# Nanobody substitutions against a GIY-YIG domain protein from Hyphomonadaceae

The target was a GIY-YIG domain-containing protein from Hyphomonadaceae, possibly a single domain of it. The site combined strand, helix and loop residues, with a mix of aromatic and charged side chains.

Target sequence: MRDAGPAIWIYMLRCSNGAYYTGTYRGADVTVRVYEHNTRKFADSYTGRYLPVELAWCAASESIIDAVAFERQIKGWSRAKKDALIRGDYDALPALSRNRQQRNTSS

Starting nanobody: QVQLQESGGGLVQPGGSLRLSCAASGSDFSLYNYGWYRQPPGKQREWVATILFNGSTKYADSVKGRFAISRDNAKNTVYLQMNDLKPEDTAVYYCNAQDLFTVSWGQGTQVTVSS

Every structure here was computed, as was every verdict on whether a substitution strengthened, weakened or maintained binding; nothing was measured. Numbering runs sequentially along each chain and follows no antibody scheme. A script chose the substitutions, making each on the best design so far.

## K58L

The starting nanobody could not be placed reliably on the target, so K58 in CDR2 had no known partners. Replacing it with leucine was predicted to be neutral. The placement remained uncertain, which left little to interpret, and the lysine stayed.

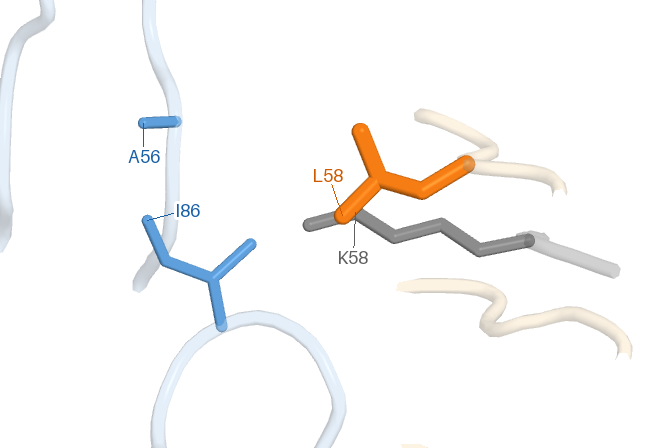
K58L near target A56 and I86, with the old side chain in gray, the new one in orange and target residues in blue. Here and below, any dashes link polar atoms that lie close in one sampled model; the text follows the consensus of the predictions, so the two can differ.

## D28E

D28 in CDR1 likewise had no dependable contacts. Lengthening it to glutamate, which preserves the negative charge, made no appreciable difference to predicted binding. The nanobody still lacked a settled position, and the starting sequence remained the best design so far.

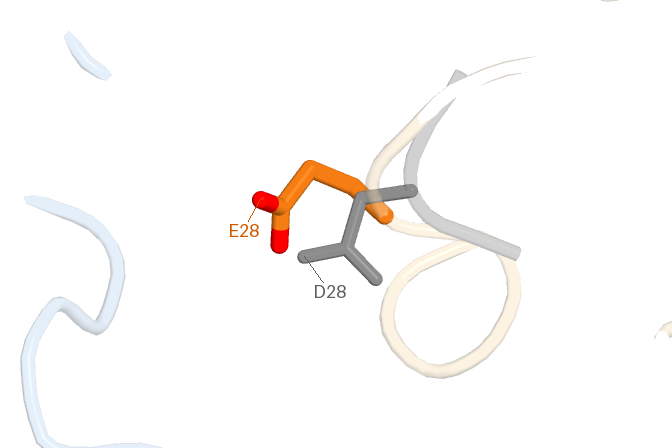
D28E, with the old binder superimposed on the new pose and no target residue near enough to draw.

## D28R

This design reversed the charge of the same aspartate. It was predicted to bind more tightly and became the best design so far. The nanobody now had a credible pose, with R28 forming a salt bridge to target E62. That pairing, which neither acidic side chain could offer, probably helped it settle.

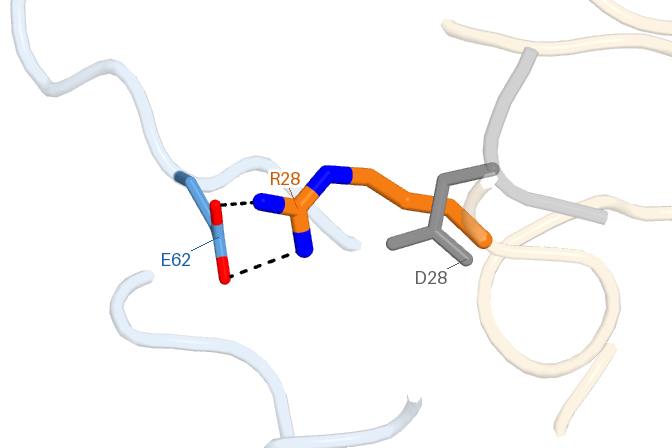
D28R and target E62.

## F101G

F101 in CDR3 lay against target D66, A69, F70, L96, S97 and R98. Removing its side chain was predicted to be deleterious. With glycine, the pose became uncertain again. The ring likely served as a hydrophobic anchor, and glycine may also have loosened the loop. F101 was retained.

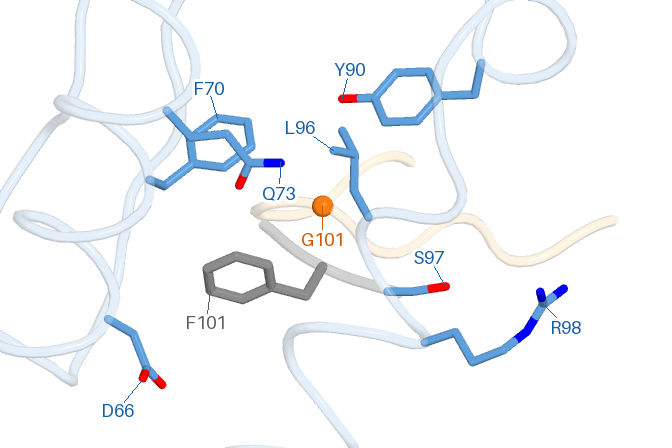
F101G among target D66, F70, Q73, Y90, L96, S97 and R98.

## F53I

F53 in CDR2 rested against target W9. With isoleucine in its place, the modelled interface improved greatly, and the substitution was carried forward.

I53 still touched W9, and the neighboring binder residue N54 now reached it too. A compact, branched side chain may have let CDR2 sit closer to the target's strands, although so small a change in contacts does not fully explain so large a gain.

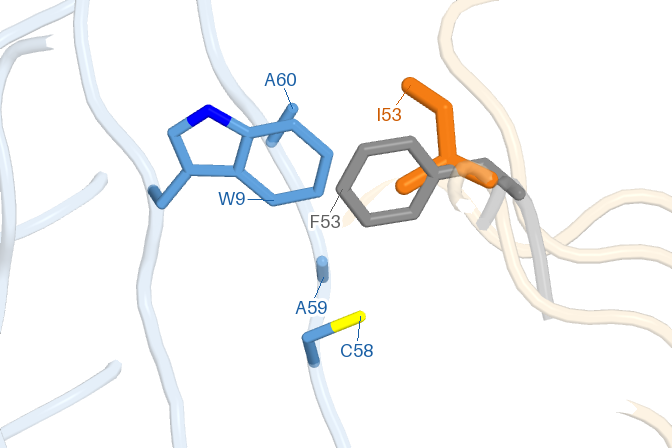
F53I beside target W9, C58, A59 and A60.

## D99Y

D99 in CDR3 made no consistent contact with the target. Tyrosine here was predicted to be beneficial, giving a new best design so far.

Y99 leaned against target S61 and hydrogen-bonded to it. The rest of the loop adjusted: N96 reached target Y90, V103 reached target L96, and F101 traded target D66 and S97 for Q73, while L100 left target I10. The gain plausibly came from engaging S61 and removing a negative charge near target E62.

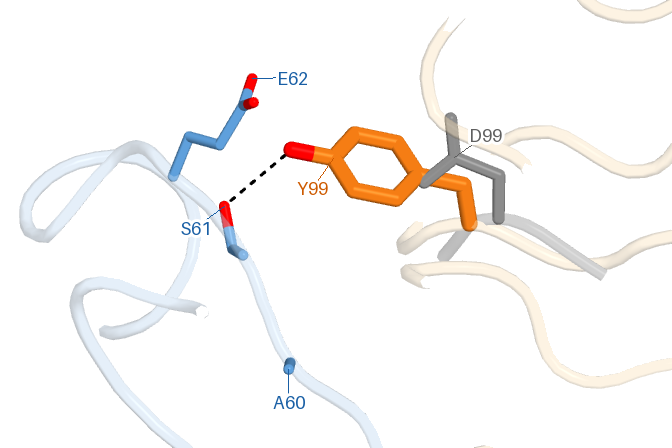
D99Y next to target A60, S61 and E62.

## V103Y

V103 in CDR3 touched target Y90 and L96. Enlarging it to tyrosine was predicted to be neutral, so valine stayed.

Y103 kept those partners, added target D91, S97 and R98, hydrogen-bonded to D91 and made backbone hydrogen bonds with target S97 and N99. However, the pose shifted. Framework Y37 exchanged its hold on target D89 and Y90 for a bond to the R87 backbone, which binder T50 lost. The gains and losses may simply have canceled.

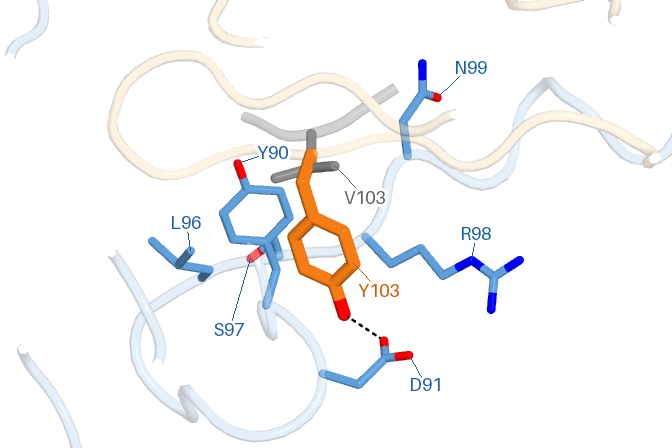
V103Y with target Y90, D91, L96, S97, R98 and N99.

## F101V

By now, binder F101 sat against target F70, Q73 and L96. The design with valine there was predicted to bind more weakly and was dropped. V101 kept F70 and touched target R100, but did not reach Q73 or L96. Together with the glycine result, this suggested that the position needed a large side chain to cover the helical surface.

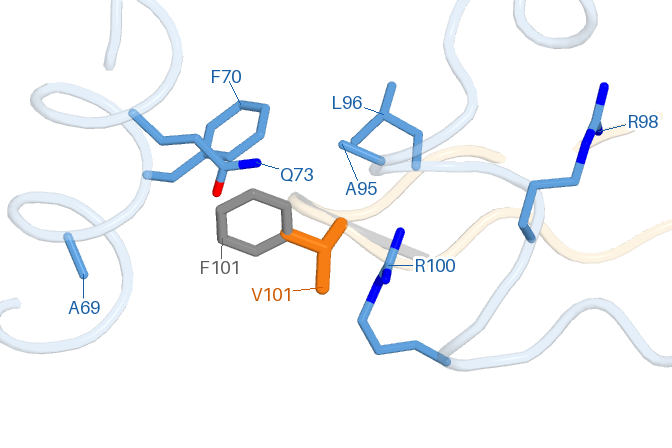
F101V among target A69, F70, Q73, A95, L96, R98 and R100.

## K58R

In the established pose, binder K58 lay against target I86. Changing it to arginine improved the modelled interface, and this became the best design so far.

R58 hydrogen-bonded to the backbones of target A56 and I86 and rested against R87, while framework W47 picked up target D89. Both lysine and arginine are positive, so the advantage likely lay in the guanidinium group, which can bridge separate backbone carbonyls.

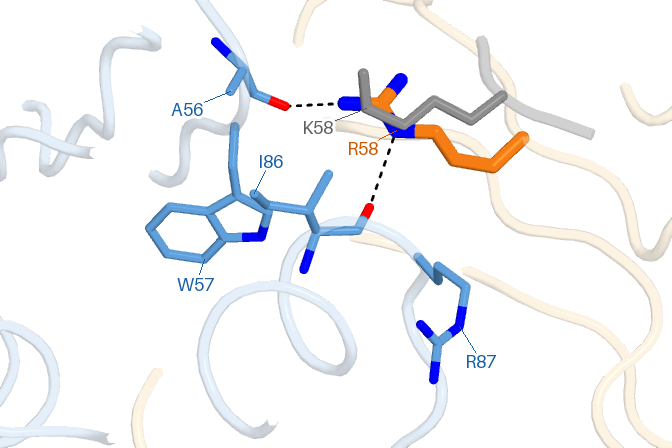
K58R with target A56, W57, I86 and R87.

## V103Y with R58 in place

Binder V103, still touching target Y90 and L96, was again changed to tyrosine. This time the substitution was predicted to be deleterious and was set aside.

Y103 made the same contacts as before, but framework Y37 moved from target D91 to G88, and W47 lost target D89. The tyrosine seemed to gain its contacts at the framework's expense, a trade that may have cost more with R58 present.

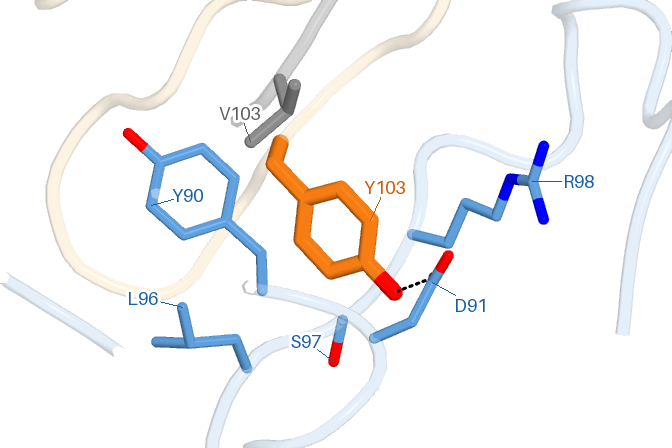
V103Y beside target Y90, D91, L96, S97 and R98.

## R28D+Q98H

Binder R28 had its salt bridge to target E62, and Q98 in CDR3 touched target Y90. This design restored the original aspartate at the first position and put histidine at the second. The pair was predicted to be beneficial, and both were carried forward.

D28 had no lasting target contact, whereas H98 nestled against target F70, Y90 and L96. The salt bridge was evidently dispensable by this stage, but this design alone could not apportion the gain between the substitutions.

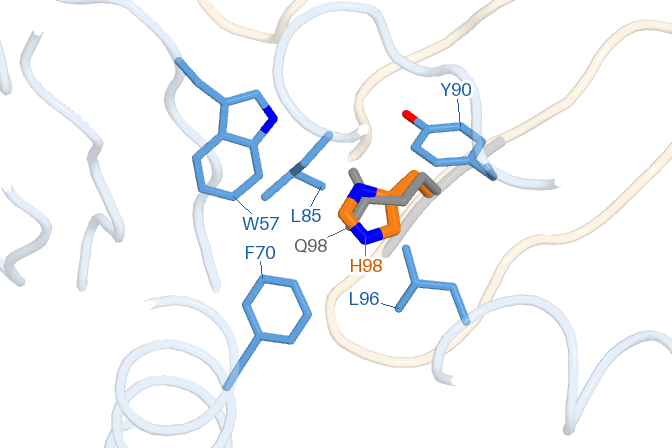
Q98H among target W57, F70, L85, Y90 and L96.

## H98Q

Binder H98, in contact with target F70, Y90 and L96, was returned to glutamine while D28 stayed. The modelled interface deteriorated, so histidine was kept.

Q98 touched only Y90, and binder F101 lost target A69. This comparison isolated a benefit from the histidine, whose flat ring probably fitted the aromatic patch better than a flexible amide.

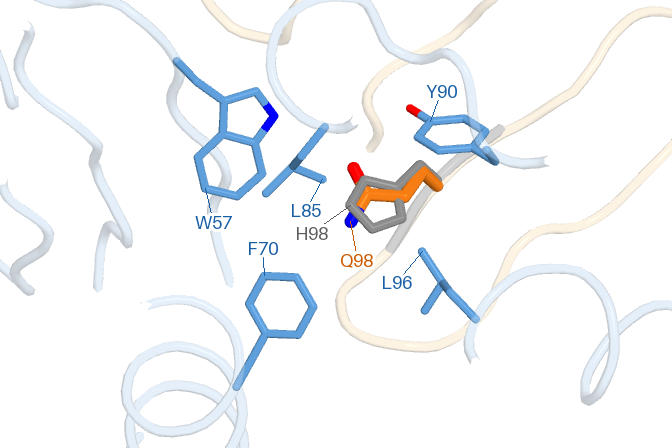
H98Q with target W57, F70, L85, Y90 and L96.

## Y99E

Binder Y99 lay against target S61 and hydrogen-bonded to it. With glutamate instead, the nanobody was predicted to bind much more weakly, and the design was discarded.

E99 lost S61 and merely grazed target Y90. Framework Y37 also gave up its bonds to target D89 and D91, bonding to G88 instead. Both acidic residues had now fared worse than tyrosine here, consistent with a preference for an uncharged ring near target E62.

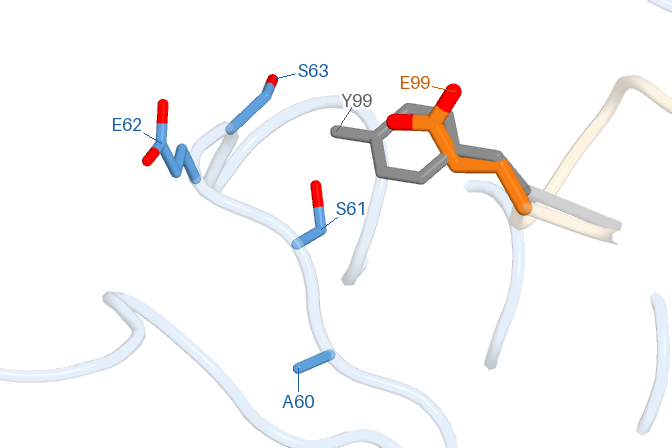
Y99E near target A60, S61, E62 and S63.

## I53V

Binder I53 touched target W9 and C58. Trimming it to valine left predicted binding essentially unchanged, and isoleucine stayed.

V53 kept both partners and added target A59 and A60. Binder L52 reached target C58 and Y99 bonded to the target E62 backbone, while T50 lost some contact with target R87. Either branched hydrophobic residue appeared to suit this spot.

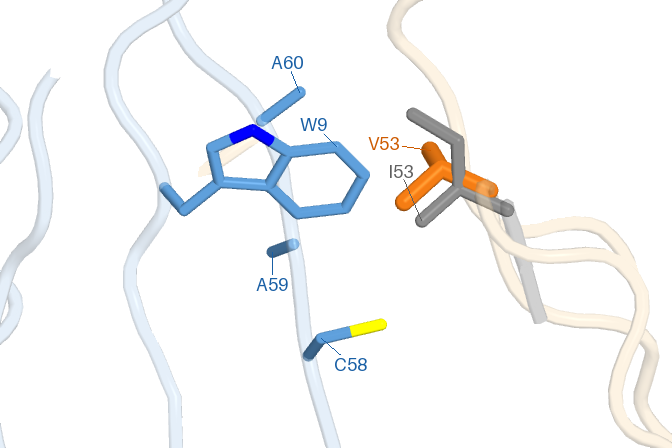
I53V against target W9, C58, A59 and A60.

## R58V

Binder R58 bridged the backbones of target A56 and I86 and lay along R87. Valine here was predicted to be strongly deleterious and was not kept.

V58 only brushed I86, and its side chain could donate no hydrogen bonds. Binder D28 also ended up near the like-charged target E62. Losing the bridge was the likeliest cause. The earlier neutral leucine result did not contradict this, since there had been no settled interface to damage.

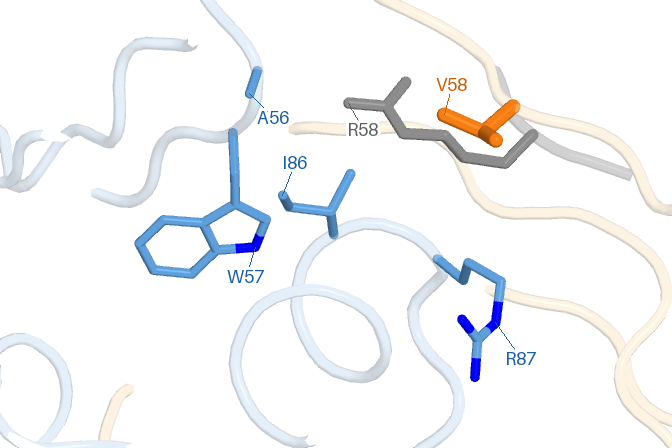
R58V beside target A56, W57, I86 and R87.

## L100F

L100 in CDR3 fitted against target S61, D66 and F70. On changing it to phenylalanine, the modelled interface deteriorated sharply, so leucine remained.

F100 kept those partners and added target I10, A59 and A67, and framework Y37 gained a bond to the G88 backbone. The contacts do not explain the loss, though the rigid ring may have crowded the space between strand and helix.

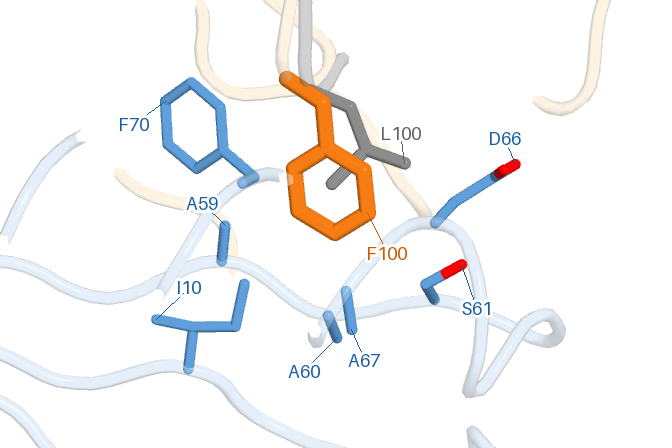
L100F among target I10, A59, A60, S61, D66, A67 and F70.

## L52Q

L52 in CDR2 rested against target W57. The glutamine design was predicted to bind more weakly and was not adopted.

Q52 still touched W57 and hydrogen-bonded to the backbones of target A56 and I86, but binder R58 lost its own bond to I86. The glutamine probably competed for groups that the arginine already satisfied, while offering W57 a less hydrophobic partner.

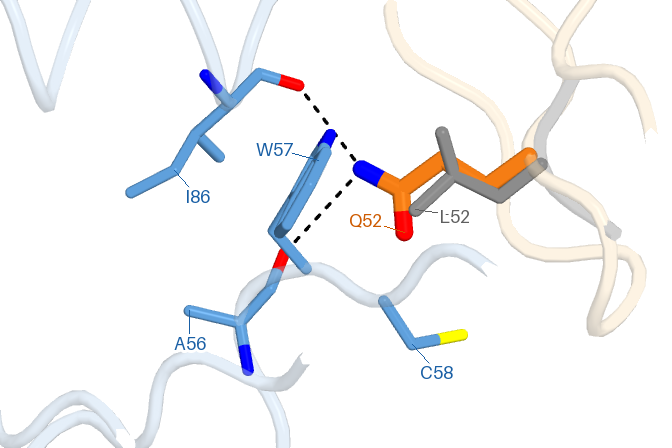
L52Q with target A56, W57, C58 and I86.

## The best design overall

The best design carried F53I+K58R+Q98H+D99Y, with position 28 back at its original aspartate. It was predicted to bind far more tightly than the starting nanobody, and its interface was modelled with confidence.

Final nanobody: QVQLQESGGGLVQPGGSLRLSCAASGSDFSLYNYGWYRQPPGKQREWVATILINGSTRYADSVKGRFAISRDNAKNTVYLQMNDLKPEDTAVYYCNAHYLFTVSWGQGTQVTVSS

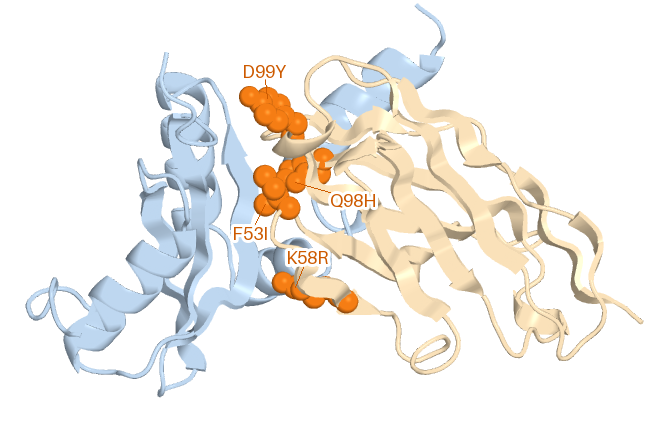
The final complex, with the target in pale blue, the binder in pale orange and side chains that differ from the start as orange spheres.

## What this target wants from a binder

In CDR3, the predictions favored rings in specific places: H98 against target F70, Y90 and L96, Y99 at target S61, and F101 over target A69, F70 and Q73. Positions 100 and 103 did best with their original leucine and valine. Aromatic replacements there touched more of the target without improving predicted binding.

In CDR2, they favored isoleucine or valine at 53 against target W9 and C58, leucine at 52 against target W57, and arginine at 58 to bond with the backbones of target A56 and I86. Framework Y37, R45 and W47, together with T50, held the target stretch from R87 to D91, including a salt bridge from R45 to D91. These residues were never substituted, so their importance is inferred from contacts alone. Arginine at 28 helped early but was not needed later.

The predictions argued against an acidic residue at 99, a small one at 101, phenylalanine at 53 or 100, valine at 58, and a polar side chain at 52 that competes with the binder's own R58.